Engineer: The target is a TIGR02450 family Trp-rich protein from Cyanophyceae: MARKQKFPHLVGSKWTACQKIDGWRHFQVVNRKNKGNWVFAEIVAACDPEVRLWINAKLLKDQEIWAAGWQSLQEQELSRV

The starting binder is an antibody Fv: VH: EVQLQQSGPVLVKPGASVKISCKASGYTISDFFMHWVRQSNGKSLEWIGRIYPAIRVISYKHNFKDKASLTVDKSSSTAYMELHSLTSEDSAVYYCARGDFDYWGQGTTLTVSS VL: QAVVTQESALTTSPGETVTLTCRSSTGAVTTSNYPNWVQEKPDHLFTGLIAGTSNRLPGVPARFSGSLIGDKAALTITGAQTEDEAIYFCALYYRGVHVFGGGTKLTVL

The two are predicted to dock like this:
């Protein structure tokens, strides 16, 4: 996907995990780094700053794993057809 | 250079379980999905499942959900697939493949004999 | 139950342009299906060519390109070489699962 391979505004972006990660669903990207040809995002749980990890930012494009924004559980279920 | 080295061929009886390994080198194993794919009789490929180790996201094709179990040991940089309740229909060559299917292991031949 | 369909065999000659296609039983292939192309050479030597419709993977010769043509994903080899004789698989992504096509055997004569 040509235009969407770049991650404009990656740092600061908010995401909802479709399955809880370490007990949390809502995350924010707080940092980024390049590793070879790949972009990695550091995500931090919205309510627990000790829950933080690096993921390949490409995963944020996968709607089976992440939804954009901090969504309620009902909003997430409705966006899946 | 990225390499995926799989465990050797396995011959087992029906009903057994087997664990196939895939050792990754040249990159950090938790940075990418690891896929598992099988090829029967040198024909079509069947995708079995994938695991993203950093956040333990695992997906299976529905017909493999009770057949396969995927894990990763980050300290040894090794992905594993355990196959359960084997039948002769599970005889195939099994591959691990990284993220975008860019790098593949050499394959592990599984023979389930009567 | 998506079925991914590819030509079973194609023949080309060195220097010619050949296009392999990848059709989905569920409808038109889009970028959301994240089409991937993989080459299989003897003895079970698999390497990736294209990821995400058109992204050529590192080390893949420039003669390989990926695109969407009509309702299908396509792999085009511009100026085929004899070493391109291989089996080519596509894979399409559907809601968390990947489905491979049956593969196209390309013969270069």
């Amino acid at each position: 996907m040509a235009r969407k391979q770049k991650f404009p505004h990656l740092v600061g972006s908010k995401w909802t995990a479709c399955q809880k990660i370490d007990g949390w669903r809502h995350f924010q990207v707080v940092n980024r780094k390049n590793k070879g040809n790949w972009v990695f995002a550091e995500i931090v749980a919205a309510c627990d700053p000790e829950v933080r990890l690096w993921i390949n930012a490409k995963l944020l494009k996968d709607q089976e794993i992440w939804a954009a924004g901090w969504q309620s559980l009902q909003e997430q279920e409705l966006s899946r057809v | 250079e990225v390499q995926l080295q799989q465990s050797g061929p396995v011959l087992v009886k029906p009903g057994a379980s087997v664990k196939i390994s895939c050792k990754a080198s040249g990159y950090t194993i938790s940075d990418f999905f690891m896929h598992w794919v099988r090829q029967s009789n040198g024909k079509s490929l069947e995708w079995i499942g994938r695991i993203y180790p950093a956040i333990r996201v695992i997906s299976y094709k529905h017909n493999f959900k009770d057949k396969a179990s995927l894990t990763v040991d980050k300290s040894s940089s090794t992905a594993y697939m355990e196959l359960h309740s084997l039948t002769s229909e599970d005889s195939a060559v099994y591959y691990c493949a990284r993220g975008d299917f860019d790098y593949w292991g050499q394959g592990t031949t599984l023979t389930v004999s009567s | 139950q998506a079925v991914v369909t590819q030509e079973s065999a194609l023949t080309t000659s060195p220097g010619e342009t050949v296009t392999l296609t990848c059709r989905s039983s569920t409808g038109a292939v889009t970028t959301s299906n994240y089409p991937n192309w993989v080459q299989e050479k003897p003895d079970h030597l698999f390497t990736g060519l294209i990821a995400g419709t058109s992204n050529r993977l590192p080390g893949v010769p420039a003669r390989f390109s990926g695109s969407l043509i009509g309702d299908k994903a396509a792999l085009t080899i511009t100026g085929a070489q004899t070493e391109d004789e291989a089996i080519y698989f596509c894979a399409l992504y559907y809601r968390g699962v990947h489905v491979f096509g049956g593969g196209t055997k390309l013969t270069v004569l």

How does it sit?

Analyst: All structures and binding effects here are computed rather than measured. HC and LC mark the binder's heavy and light chains, each numbered sequentially.

HC Y52 lies against target I55, N56 and L59 and hydrogen-bonds to the N56 backbone. HC F32, F33, I55 and V57 cover hydrophobic side chains. Salt bridges join HC D31, HC R50, HC D100 and LC R95 to target K35, D62, K58 and E64, respectively.

Engineer: The first candidate has Y to L at HC position 52 and A to L at HC position 54, where alanine grazes target L53 and W54. What happens?

Analyst: Predicted affinity is far lower than for the start, our reference. No reliable pose emerges. Leucine cannot make tyrosine's hydrogen bond, which may matter, but either edit could be responsible.

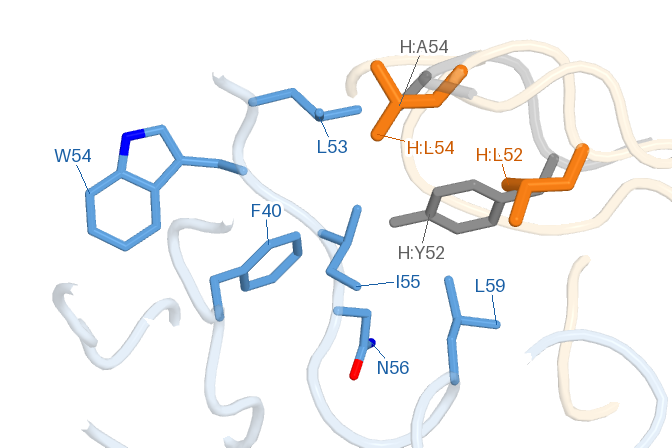
Y to L at HC 52 and A to L at HC 54, with old side chains gray, new ones orange and target residues, including L53, N56 and L59, blue. Each close-up shows one of several predicted models, with close polar atoms joined by dashes; the description keeps to bonds found in a majority of the models.

Engineer: What about F to W at HC position 32, which rests on target W38, with R to K at LC position 95, the partner of target E64?

Analyst: That ranks lower. Its placement is uncertain, so I cannot tell whether the larger ring or the shorter cation is the problem.

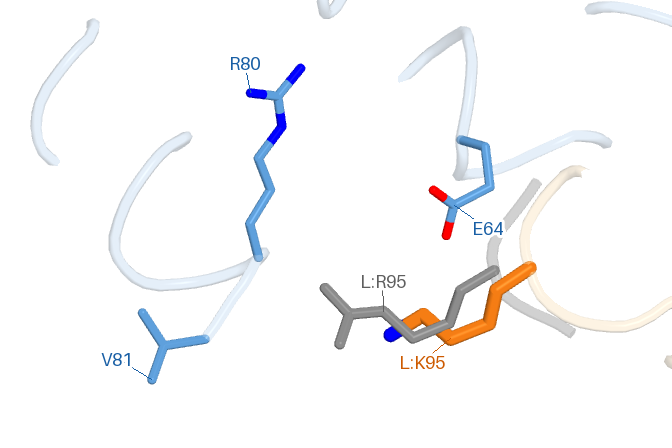
R to K at LC 95, with target E64, R80 and V81.

Engineer: Suppose R to T at LC position 95 accompanies Y to V at LC position 93, whose tyrosine touches and hydrogen-bonds to target D62.

Analyst: The pair is expected to hurt greatly. There is no dependable pose, but these short CDR-L3 side chains probably serve acidic target D62 and E64 poorly, lacking tyrosine's reach and arginine's charge.

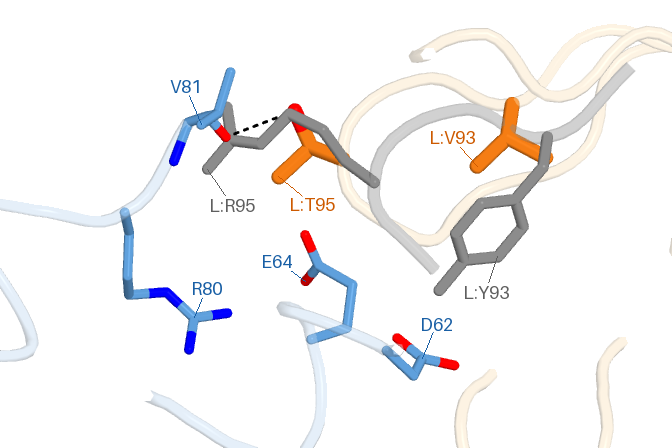
R to T at LC 95 and Y to V at LC 93, with target D62 and E64.

Engineer: Take F to M at HC position 32, against target W38, and Y to F at HC position 52, which bonds to target N56.

Analyst: Predicted affinity is lower. Methionine still meets target W38, and phenylalanine still covers target I55 and L59, but the packing and hydrogen bond with N56 are gone. I suspect the missing hydroxyl, although the methionine could contribute.

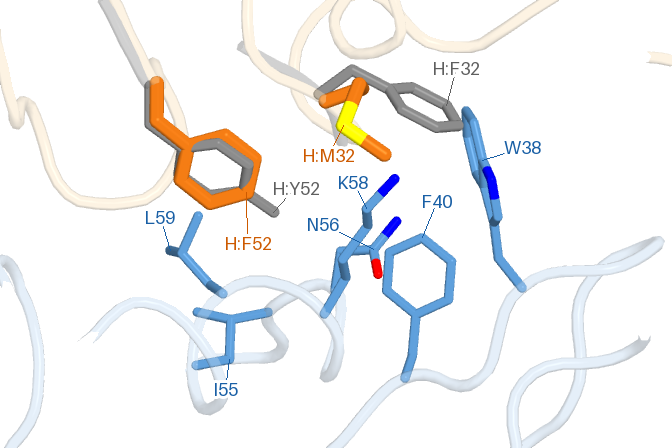
Y to F at HC 52 and F to M at HC 32, with target W38, I55, N56 and L59.

Engineer: And Y to G at LC position 93, the partner of target D62, with D to L at HC position 31? That aspartate pairs with target K35 and leans on F40.

Analyst: This is computed to be strongly unfavorable, and the binding geometry is unresolved. Removing polar partners for both target K35 and D62 is a plausible cause.

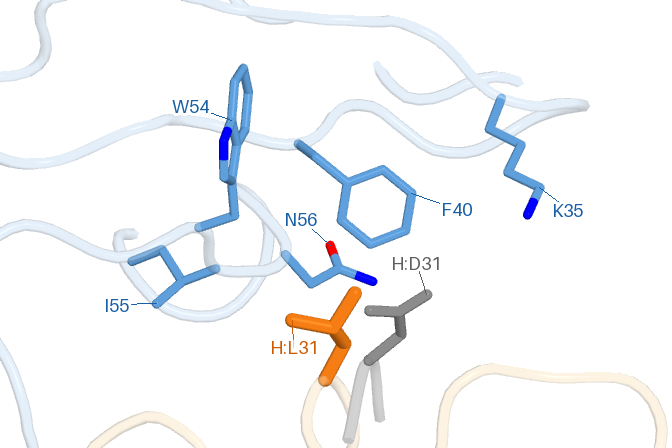
D to L at HC 31, with target K35 and F40.

Engineer: Next is F to N at HC position 32, on target W38, plus R to Q at HC position 50, which forms a salt bridge with target D62.

Analyst: It ranks about level, so the reference stays. Asparagine keeps contact with target W38, while glutamine finds no lasting partner. HC D31 and R98 now also lie against target W38, and the HC D31 backbone hydrogen-bonds to target N56. These gains may offset the lost salt bridge.

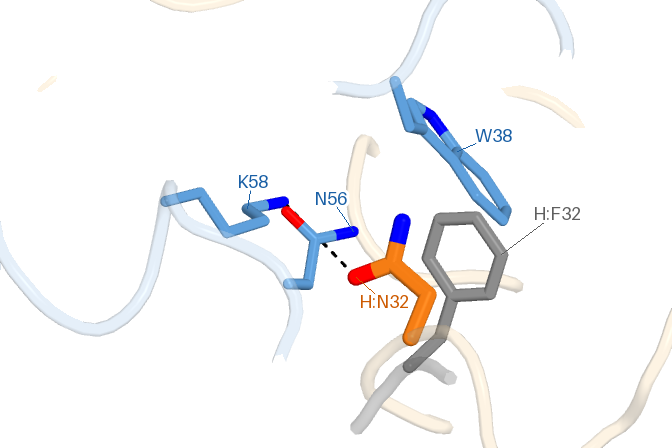
F to N at HC 32, with target W38, N56 and K58.

Engineer: How about Y to N at HC position 52, over target I55, N56 and L59, with Y to I at LC position 34? That CDR-L1 tyrosine touches and hydrogen-bonds to target K58.

Analyst: The candidate ranks far lower and has no trustworthy pose. Two rings that each combine packing with a hydrogen bond disappear together, and either loss could explain it.

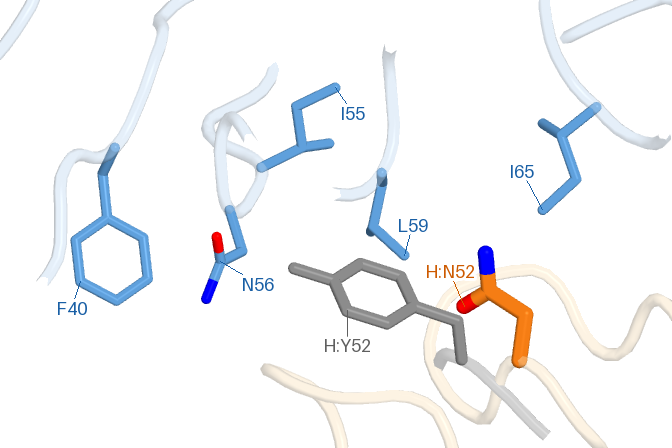
Y to N at HC 52, with target I55, N56 and L59.

Engineer: In CDR-H2 we have A to G at HC position 54 and R to G at HC position 56. The alanine skims target L53 and W54, and the arginine has no consistent contact.

Analyst: Predicted affinity is higher, and both glycines enter the new reference. HC G54 only grazes target L53 and HC G56 stays clear, so their own contacts do not explain it. Elsewhere, the HC D31 backbone gains a hydrogen bond to target N56. Perhaps a more flexible loop lets the heavy chain settle better.

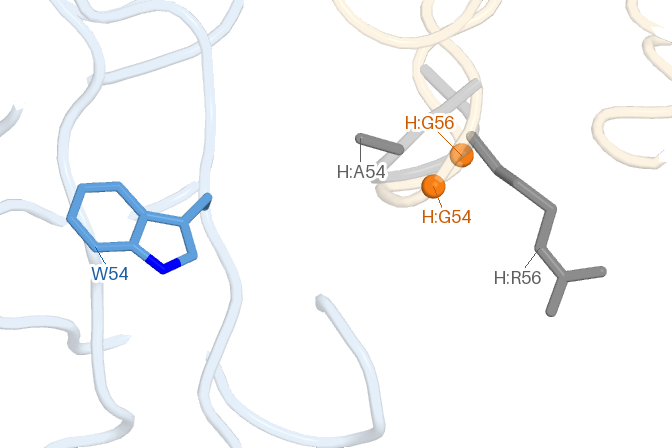
A to G at HC 54 and R to G at HC 56, with target W54.

Engineer: Then comes V to I at HC position 57, which rests on target I65, and G to M at HC position 99 in CDR-H3, where glycine has no stable contact.

Analyst: This is computed to be strongly favorable, and the reference takes both edits. Isoleucine stays on target I65, while methionine reaches target W38 and N56. HC F32 also picks up target F40, and HC D100 meets target W38. The long, flexible methionine probably fills space beside the tryptophan that glycine leaves empty, though the isoleucine may share the credit.

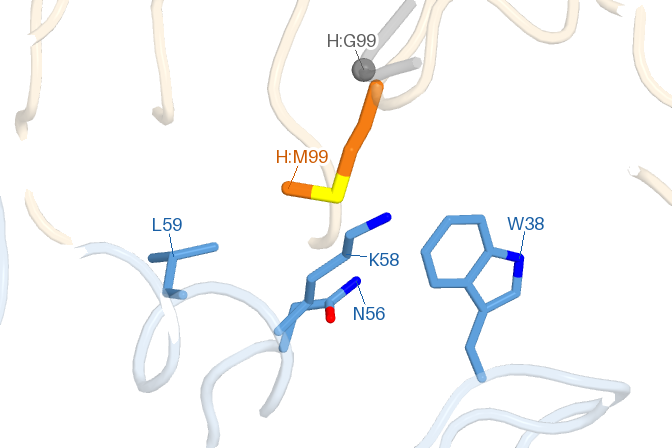
G to M at HC 99, with target W38, N56, K58 and L59.

Engineer: What of I to L at HC position 55, covering target I21 and L53, with M to G at HC position 99, against target W38 and N56?

Analyst: Predicted affinity is much lower. Leucine keeps both partners and adds target I55, but glycine no longer reaches the target. HC F32 loses target F40, and HC I57 loses target I65. That fits an important role for the methionine, without ruling out a cost from the leucine.

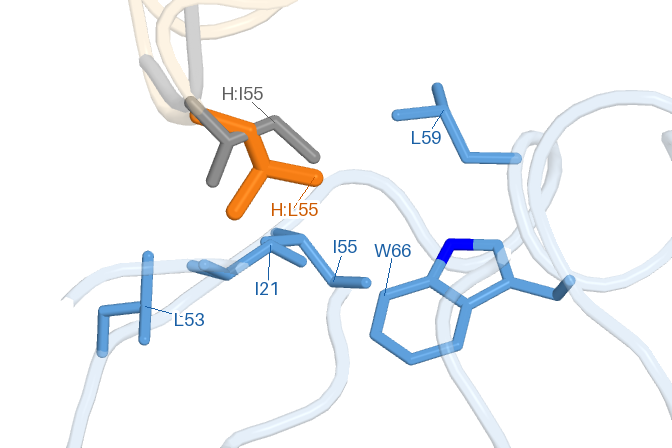
I to L at HC 55, with target I21, L53 and I55.

Engineer: Consider T to S at HC position 28, which now only brushes target K35, and P to L at LC position 58, which lies on target A2.

Analyst: The expected effect is neutral, and neither edit is kept. Serine makes no lasting contact, and leucine skims target A2 and N37. These peripheral contacts seem to contribute little.

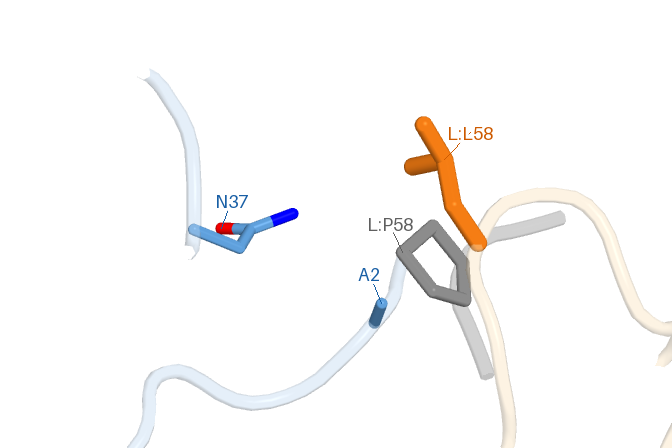
P to L at LC 58, with target A2 and N37.

Engineer: And P to S at that same LC position 58, together with R to Y at HC position 50, the charged partner of target D62?

Analyst: That ranks far lower. Tyrosine only grazes target D62 and I65, and serine just brushes target A2. The lost salt bridge may matter, but the earlier candidate with glutamine at HC 50 also lacks it and holds level. A bulky ring may fit poorly, or compensating contacts may be missing here. The serine could also play a part.

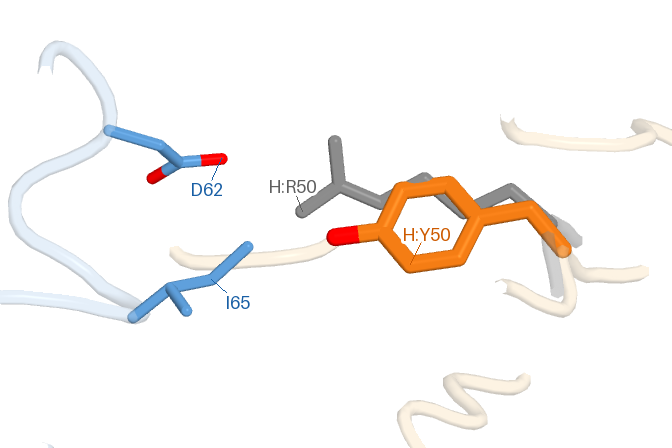
R to Y at HC 50, with target D62 and I65.

Engineer: Another candidate has G to D at HC position 54, lightly touching target L53, and R to Q at LC position 56, lightly touching target M1 and R3.

Analyst: Predicted affinity is about unchanged, and the reference stands. Aspartate still grazes target L53, and glutamine skims target M1, A2 and R3. HC F32 comes off target F40 and HC D100 off target W38, which suggests those two contacts are dispensable.

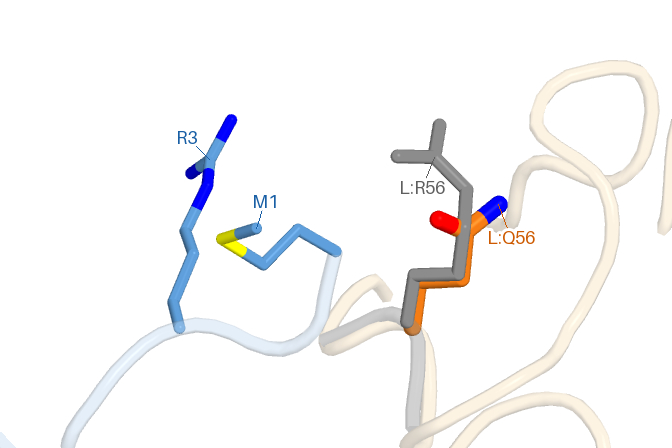
R to Q at LC 56, with target M1 and R3.

Engineer: What if Y to N at HC position 52, now engaging target N56 and L59, comes with S to D at LC position 54, which grazes target R3?

Analyst: The combination is expected to hurt badly. Asparagine retains only a faint contact with target L59, and aspartate has no regular partner. The HC D31 backbone loses its bond to target N56, and HC D100 leaves target W38. Asparagine is probably too short to replace tyrosine's ring and hydroxyl, though its effect is not isolated.

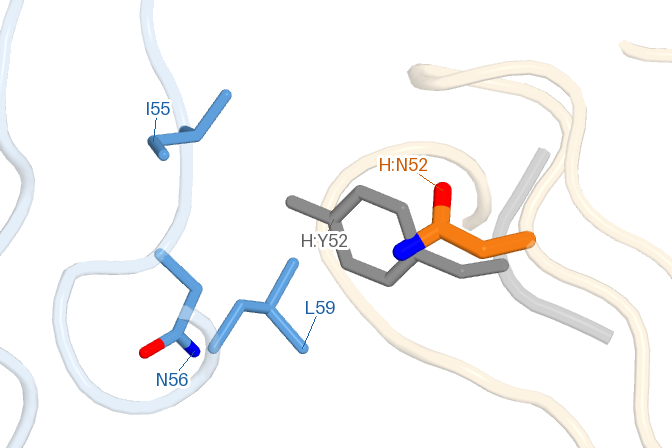
Y to N at HC 52, with target I55, N56 and L59.

Engineer: In CDR-L2, how does S to Y at LC position 54 fare with R to A at LC position 56? Both old residues brush target R3, and the arginine also skims M1.

Analyst: It ranks about the same, leaving the reference in place. Tyrosine finds no stable contact, while alanine forms a backbone-to-backbone hydrogen bond with target A2. Again, HC F32 loses target F40 and HC D100 loses target W38. This edge of the interface appears tolerant.

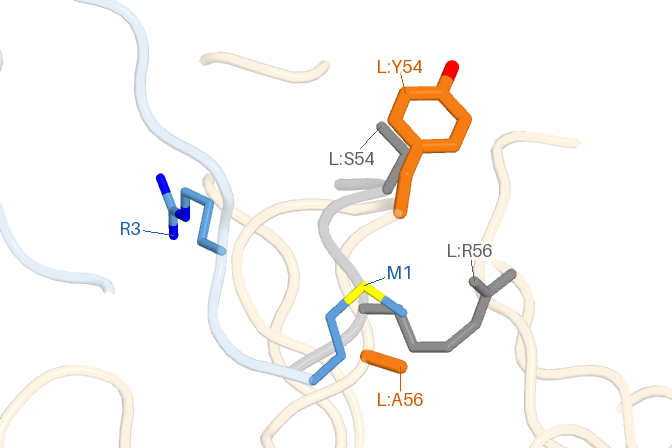
R to A at LC 56 and S to Y at LC 54, with target M1 and R3.

Engineer: Which design is best overall?

Analyst: The one with four HC edits: A to G at position 54, R to G at position 56, V to I at position 57 and G to M at position 99. It ranks far higher than the start, with moderate confidence in its predicted interface: VH: EVQLQQSGPVLVKPGASVKISCKASGYTISDFFMHWVRQSNGKSLEWIGRIYPGIGIISYKHNFKDKASLTVDKSSSTAYMELHSLTSEDSAVYYCARMDFDYWGQGTTLTVSS VL: QAVVTQESALTTSPGETVTLTCRSSTGAVTTSNYPNWVQEKPDHLFTGLIAGTSNRLPGVPARFSGSLIGDKAALTITGAQTEDEAIYFCALYYRGVHVFGGGTKLTVL

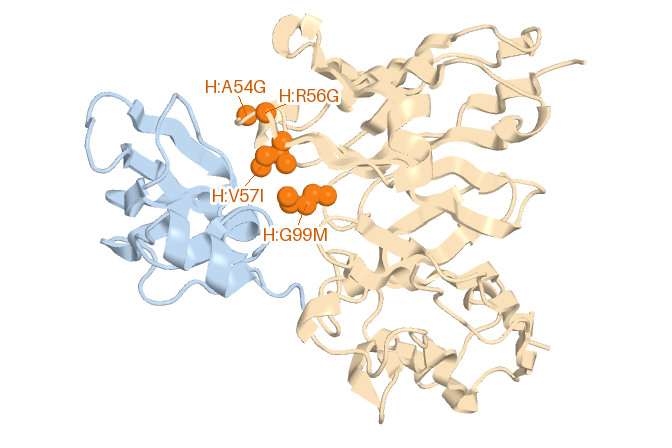
The final complex, with the target pale blue, the binder pale orange and side chains that differ from the start as orange spheres.

Engineer: So what does this target want from a binder?

Analyst: The predictions favor hydrophobic packing bordered by matched polar groups, although paired edits leave individual contributions uncertain. At the center, they favor methionine at HC 99 against target W38 and N56, and tyrosine at HC 52 for its ring and its bond to the target N56 backbone. HC F32, F33, I55 and I57 cover the nearby nonpolar surface, and glycines at HC 54 and 56 are favored as a pair.

Around that, the best design keeps acidic HC D31 and D100 opposite target K35 and K58, and basic HC R50 and LC R95 opposite target D62 and E64. LC Y34 and Y93 hydrogen-bond to target K58 and D62.

The predictions argue against replacing HC Y52, LC Y93 or LC R95, since every candidate that does so ranks lower. They also caution against glycine at HC 99 and tyrosine at HC 50. HC 28 and the CDR-L2 edge accept some changes, but with no predicted gain.